# Designing an antibody Fv against a HigA antidote protein

The target is a HigA family addiction module antidote protein from Bacteroidota.

Target sequence: MADYKVVNSRGKEIYTDVNLHPGEILQMELAARNIKKAECAELLGIKPGHFSELLHGKRHVSAATAIRLQKLLGISAEYWMRIQVYHDLFIERNKKSEAA

Starting Fv, with heavy (HC) and light (LC) chains each numbered sequentially: VH: EVKLEESGGGLVQPGGSMKLSCVASGITFSNNLMSWVRQSPEKGLEWVAEIDGKPNSYATHYAASVKGRFTISRDDSKSSVYLQMNNLRPEDTGIYYCTTEINTILIPMYWGQGTSLTVSS VL: DIVLTQSPASLAVSLGQRATISCRASESVKNIFANNLNWFQQRPGQPPKLLIYAASKLESGVPARFSGSGSGTDFSLNIHPMEEDDTAMYFCQQLSPYSQTFGGGTKLEIK

Folding the sequences together gives this model.
């Protein structure tokens, strides 16, 4: 599978960067909607430290979090889960190039 | 704050040409899709053309009613989008709005104030 | 092209009551991400203003008395309670990968 590119709901690419972690995408989405990080963490029911790890790509978007993101942002849970899968595959594929 | 400012409208004879311009601010212009939408009493709101940003290789799409006569283009260094309109017809008369999609997963859309085009002899 | 049919074409609503405007799409506007349907308000002499995007998300600065609902092909805009400033034209819009289309509009006024 080639690099994954983030698309919007029309299927059009919106970033030039590839293989983004779903947390990075979430951070950009919050900024674009003028939603404060602390407010989002509270609405998602996630501790601030865990939310910070999510936004910086150190914590996965779980299915539970994806469902809450759908309720909060209107973006389907399946969208978030697909991005997480593509990012995980990207990370795993690059570990083999680093093993030497 | 997204701001879109159109210019270039006016009165033109059938068969004539006109070029519309729109200057944008408050967005990362090179990444944002830009569009033209026109409005007339007879047809209401009608999408005319769009041009994608850099992530989509600046692809263009046109409404069937204008394809072959209108050309959308952009200049990212000037944060501007243009609509070259040739072989104008009376039915092209209307208010032309510049619009943009916000560069996010869901698509809020914002509008300029519009510029008026009248195609009449 | 996806055709959007708005109803009614004109609606008069008493102050404080509920206004409901319908938008029906000729094909589903739902994808795995969201319903690609926006609602705009246009007051006389002004450009359209975004109210609702993705069928149900309220735009920043828009009063909470506006709400959107629906999925797939059938969508509604609700205004409750109706206020004097809500007299305007209302349009729905869908965004497909290669085109955009608009509903024919609904004129809303105080009864």
């Amino acid at each position: 599978m080639a690099d994954y590119k983030v698309v919007n709901s029309r299927g059009k690419e919106i970033y030039t960067d590839v293989n983004l972690h779903p947390g990075e995408i979430l951070q950009m989405e919050l900024a674009a909607r003028n939603i404060k990080k602390a407010e989002c963490a509270e609405l998602l029911g996630i501790k601030p430290g865990h939310f910070s790890e999510l936004l910086h790509g150190k914590r996965h978007v779980s299915a539970a979090t994806a469902i809450r993101l759908q309720k909060l942002l209107g973006i389907s849970a399946e969208y978030w889960m697909r991005i997480q899968v593509y990012h995980d595959l990207f990370i795993e594929r690059n570990k083999k190039s680093e093993a030497a | 704050e997204v701001k879109l400012e159109e210019s270039g409208g006016g009165l033109v004879q059938p068969g004539g040409s006109m070029k519309l311009s729109c200057v944008a601010s408050g967005i990362t212009f090179s990444n944002n899709l830009m569009s033209w939408v026109r409005q007339s009493p007879e047809k209401g709101l009608e999408w005319v053309a769009e041009i994608d940003g850099k992530p989509n290789s600046y692809a263009t799409h046109y409404a069937a009613s204008v394809k072959g006569r209108f050309t959308i283009s952009r200049d990212d260094s000037k944060s501007s989008v243009y609509l070259q309109m040739n072989n104008l017809r009376p039915e092209d008369t209307g208010i032309y709005y510049c619009t943009t999609e916000i560069n996010t997963i869901l698509i809020p859309m914002y509008w300029g104030q519009g510029t008026s085009l009248t195609v009449s002899s | 092209d996806i055709v959007l049919t708005q109803s009614p074409a004109s609606l008069a609503v008493s102050l404080g009551q509920r206004a409901t405007i319908s938008c029906r799409a000729s094909e589903s506007v739902k994808n795995i991400f969201a319903n690609n349907l926006n609602w705009f308000q246009q007051r006389p002499g002004q450009p359209p203003k975004l109210l609702i995007y993705a069928a149900s998300k309220l735009e920043s600065g828009v009063p909470a008395r506006f709400s959107g609902s629906g999925s797939g092909t059938d969508f509604s805009l609700n205004i409750h309670p109706m206020e004097e400033d809500d007299t305007a034209m209302y349009f729905c819009q869908q965004l497909s990968p290669y085109s955009q289309t608009f509903g024919g509009g609904t004129k809303l006024e105080i009864k």

All structures and binding outcomes here are computer predictions, not measurements.

## The heavy-chain loops

Is HC L106D a good idea or a bad idea for binding?

Result: A bad idea; predicted binding drops sharply. In CDR-H3, the leucine rests against target G74 and I75. With aspartate, the model finds no convincing way to dock the Fv, plausibly because a charge suits this nonpolar patch poorly.

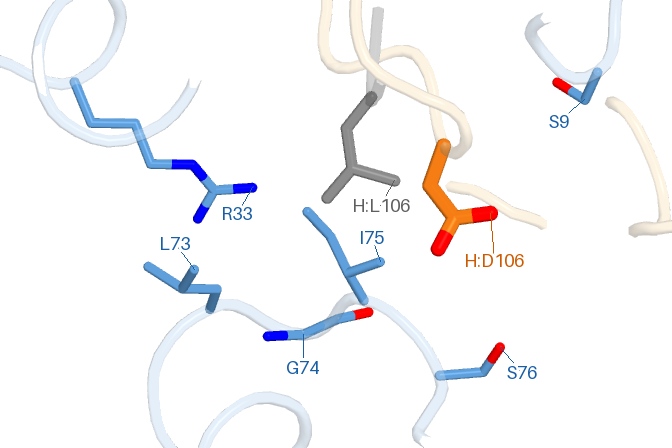
HC L106D near target G74 and I75, with the old side chain gray, the new one orange and target residues blue. Each close-up shows one of several predicted models, with close polar atoms joined by dashes; the text goes by what most predictions agree on, which may be fewer bonds.

Does HC T104Y increase binding, decrease it or leave it unchanged?

Result: Predicted binding is greatly decreased. This CDR-H3 threonine lies against target E29, and tyrosine leaves the docking uncertain. The ring may simply be too large.

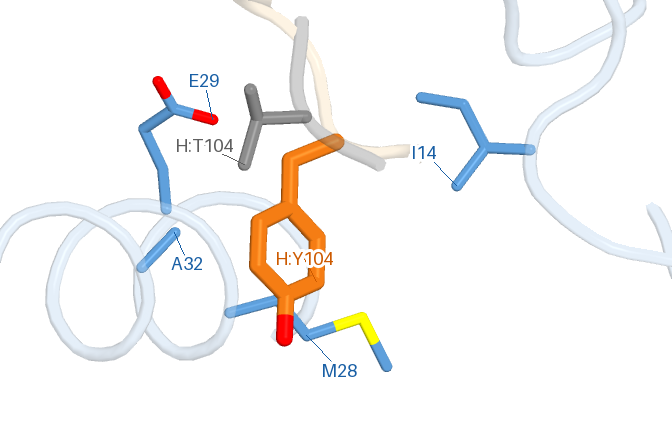
HC T104Y beside target E29 and A32.

Would the Fv bind better or worse after HC L33Y?

Result: Worse, according to the model. This CDR-H1 position keeps its contact with target K12 and adds a hydrogen bond to target N8. Around target R10, LC P97 gains packing while LC S99 loses a backbone hydrogen bond. Perhaps the ring unsettles its neighbors more than its new bond repays.

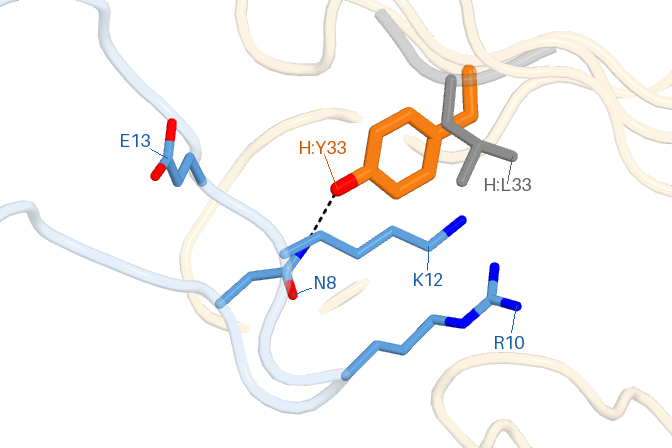
HC L33Y among target N8, R10 and K12.

## The light-chain loops and CDR-H2

Would you expect LC N36L to help the Fv engage the target?

Result: No, it should hinder engagement badly. The CDR-L1 asparagine hydrogen-bonds to the backbone and side chain of target S9. Leucine's side chain cannot, which probably explains why no reliable complex emerges.

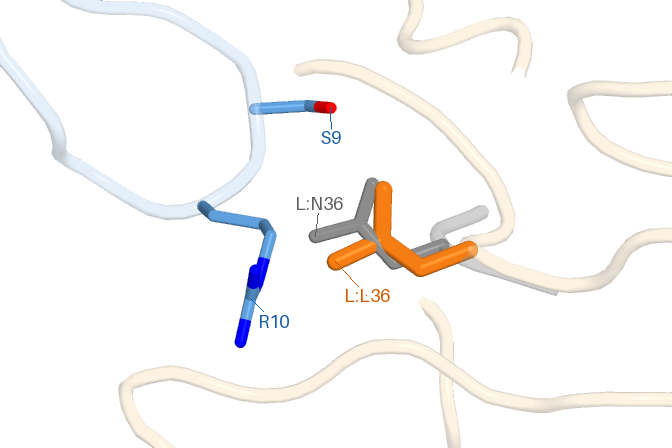
LC N36L beside target S9 and R10.

Would ordering HC N56Q with LC I32E give me a better binder?

Result: No, a worse one is predicted. In CDR-H2, glutamine keeps the hydrogen bond to target E13's backbone but gives up packing on K12 and E13. In CDR-L1, glutamate trades packing on target R82 and a backbone hydrogen bond to S76 for a salt bridge with R82. Elsewhere, CDR-H3 gains contacts and CDR-H2 sheds more. Neither replacement can be blamed individually.

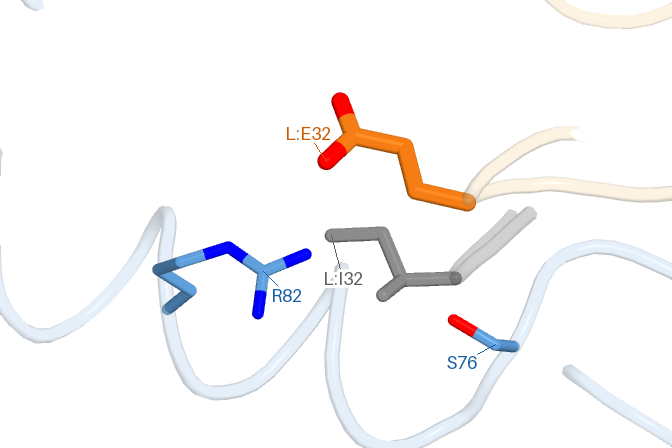
LC I32E near target S76 and R82.

## The framework edge and CDR-H3 tip

Could LC Y53S cost the Fv some of its grip?

Result: Yes, the modelled grip loosens. This framework tyrosine only grazes target R33, and serine makes no lasting contact. So faint an interaction hardly explains the loss.

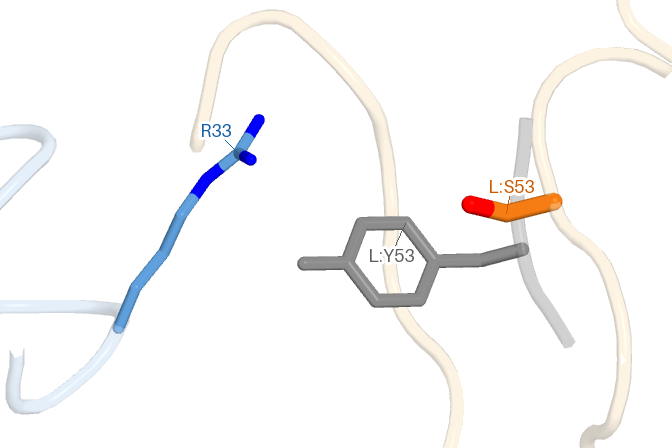
LC Y53S near target R33.

How about HC I105T: good idea or bad?

Result: Bad; computed affinity falls. The isoleucine nestles among target I25, E29, I75 and Y79. Threonine adds hydrogen bonds to target E29 and R33 but loses touch with I25 and Y79, while LC F33 loses its backbone bond to target S76. Nonpolar bulk seems more valuable here than extra polar contacts. The starting design remains the template.

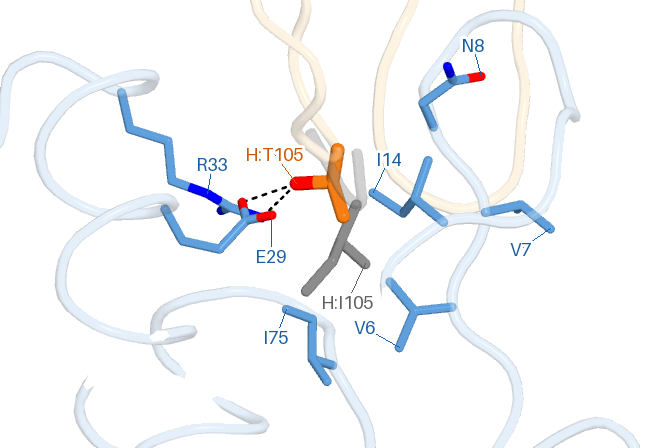
HC I105T with target E29, R33 and I75.

## CDR-L1 along the target loop

Is binding increased, decreased or unchanged by LC F33M?

Result: Increased, the model predicts. Like phenylalanine, methionine lies against target V7, N8, S9 and Y79 and keeps the backbone bond to S76. Nearby, LC N31 gains packing on target S9, so the flexible side chain may let the loop settle closer. LC F33M joins the template.

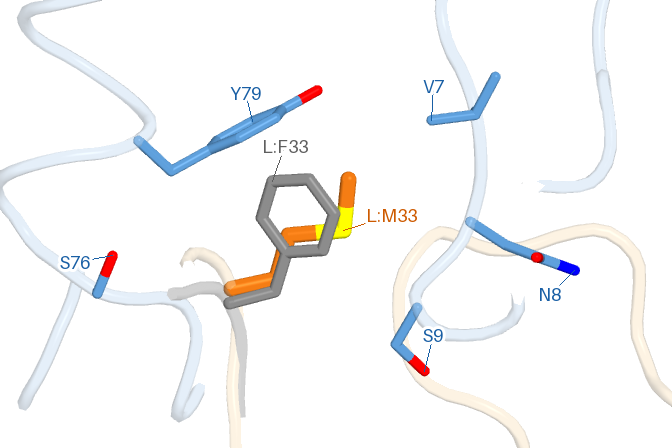
LC F33M among target V7, N8, S9, S76 and Y79.

Does the Fv bind better or worse with LC N31D?

Result: Worse, in the prediction. Asparagine hydrogen-bonds to target S9's backbone and packs against that residue, whereas aspartate merely brushes it. The likely cause is that a carboxylate cannot donate a hydrogen bond as an amide can.

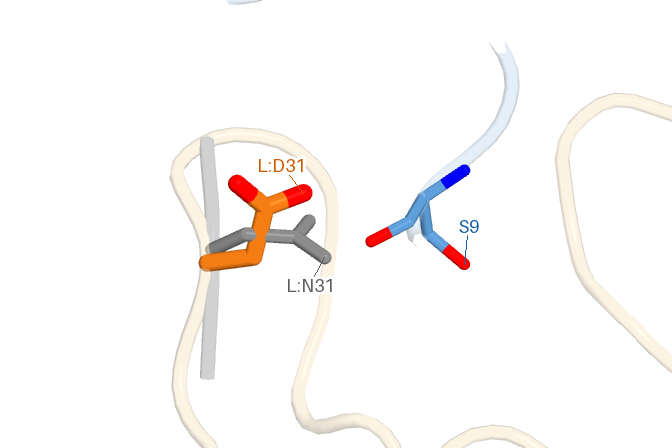
LC N31D beside target S9.

## Around target R10 and K12

Should HC N56R with LC P97D help engagement?

Result: No, the model expects it to suffer severely. HC N56 packs on target K12 and E13, and LC P97, in CDR-L3, bonds to K12 through its backbone. The variant has no dependable docking. Arginine might repel target K12, but either replacement could be responsible.

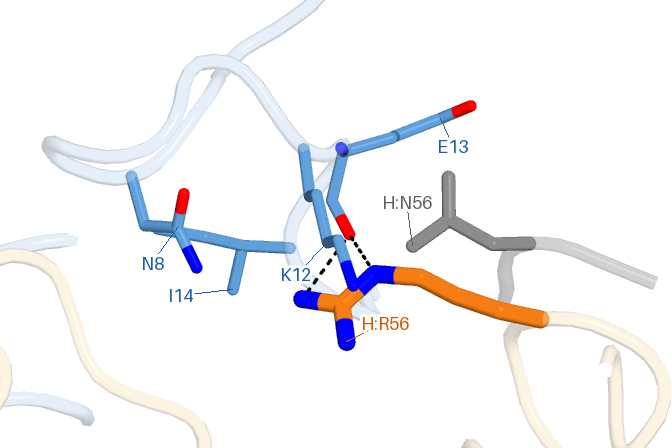
HC N56R near target K12, E13 and I14.

Would HC E101G with LC P97K be a better binder to order?

Result: No, it is predicted to be far worse. Glycine removes the CDR-H3 side chain that packs against target R10 and forms a salt bridge with it, while lysine adds positive charge nearby. The model cannot place this Fv with confidence, and this step alone cannot separate the causes.

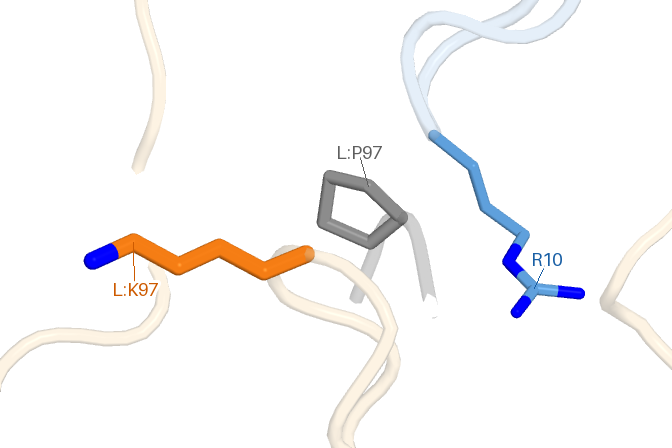
LC P97K near target R10, with the variant laid onto the earlier design's pose.

Might HC D52E with HC L106Y loosen the grip?

Result: Yes, the computed grip weakens greatly, with no trustworthy complex. In CDR-H2, D52 forms a salt bridge with target K12, while HC L106 covers target G74 and I75. Both replacements are larger, so either might crowd its site.

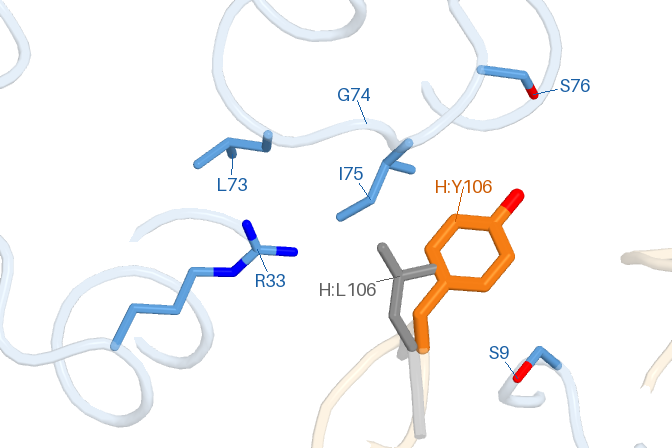
HC L106Y near target G74 and I75.

Is LC P97K by itself a good idea or a bad one?

Result: A good idea; predicted affinity rises. Lysine keeps proline's backbone hydrogen bond to target K12 and adds no contact that explains the gain. It does suggest that HC E101G drove the earlier paired loss. LC P97K enters the template.

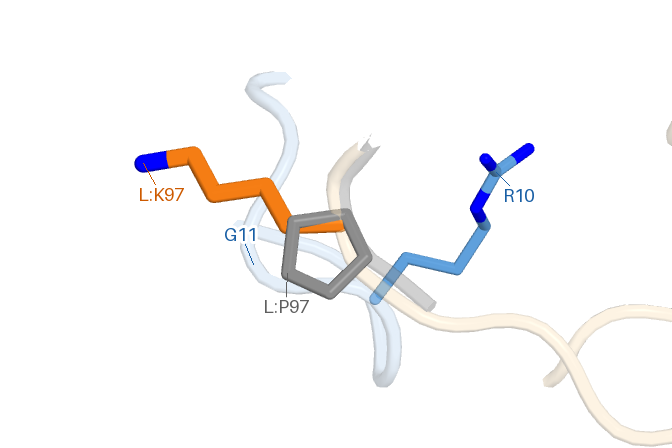
LC P97K beside target R10 and G11.

## CDR-H3 and its light-chain neighbors

How would you classify binding after HC I107M with LC K57N?

Result: Increased, as modelled. Methionine keeps isoleucine's packing on target N8 and R10 and also reaches S9. In CDR-L2, asparagine removes a positive charge close to target R33, but gives up a hydrogen bond to target L72's backbone and only skims L73 and G74. Fuller packing, less repulsion or both could be responsible. The template takes both replacements.

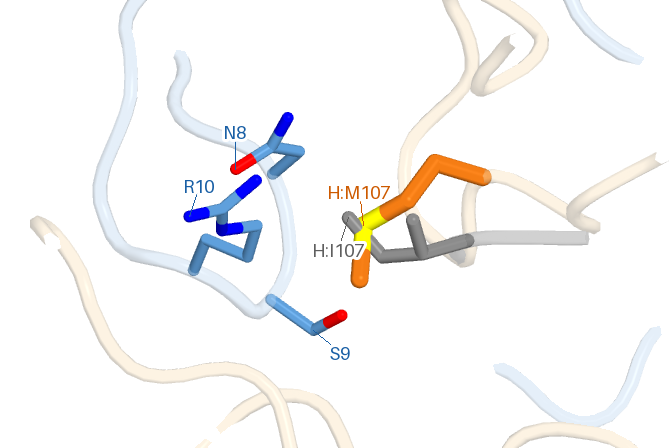
HC I107M against target N8, S9 and R10.

Would LC L95Q leave the Fv binding better or worse?

Result: Much worse, the model suggests. This CDR-L3 position still packs on target R10. HC I105 gains contact with target I25, but HC T104 loses target E29 and LC K97 loses its bond to target K12. A polar amide may support the surrounding loops less well than leucine.

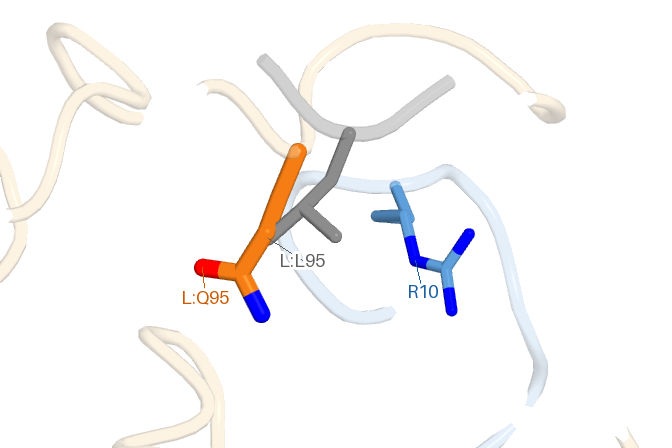
LC L95Q beside target R10.

## What this target wants

The best design carries HC I107M with LC F33M, K57N and P97K. It docks confidently and is predicted to bind far better than the starting Fv.

Final sequence: VH: EVKLEESGGGLVQPGGSMKLSCVASGITFSNNLMSWVRQSPEKGLEWVAEIDGKPNSYATHYAASVKGRFTISRDDSKSSVYLQMNNLRPEDTGIYYCTTEINTILMPMYWGQGTSLTVSS VL: DIVLTQSPASLAVSLGQRATISCRASESVKNIMANNLNWFQQRPGQPPKLLIYAASNLESGVPARFSGSGSGTDFSLNIHPMEEDDTAMYFCQQLSKYSQTFGGGTKLEIK

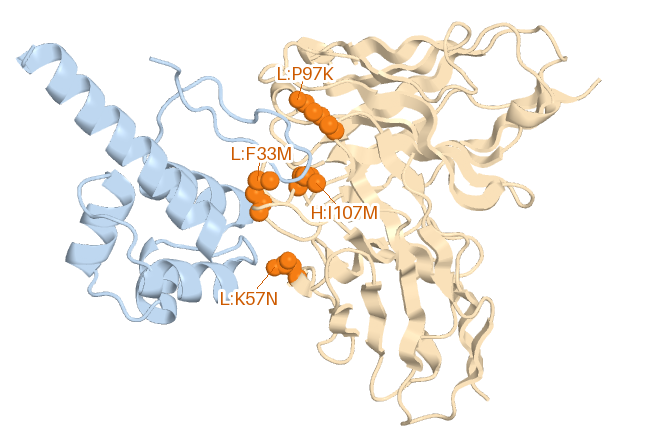
The final complex, with the target pale blue, the Fv pale orange and the changed side chains as orange spheres.

The predictions favor a close fit around the target loop from V7 to I14. Acidic HC E50, D52 and E101 meet target R10 and K12, with leucines at HC 33 and LC 95 alongside. Target S9 is best served by hydrogen-bonding asparagines at LC 31 and 36.

They also favor aliphatic side chains at HC 105 and 106, against target I75 and its neighbors, and methionine at LC 33. Lysine suits LC 97, while HC M107 and LC N57 are supported only as a pair.

The modelled losses argue against tyrosine at HC 33 or 104, shrinking LC Y53, removing HC E101's charge, and putting polar side chains at HC 105, HC 106 or LC 95. An added hydrogen bond or salt bridge does not guarantee better predicted binding when existing contacts give way.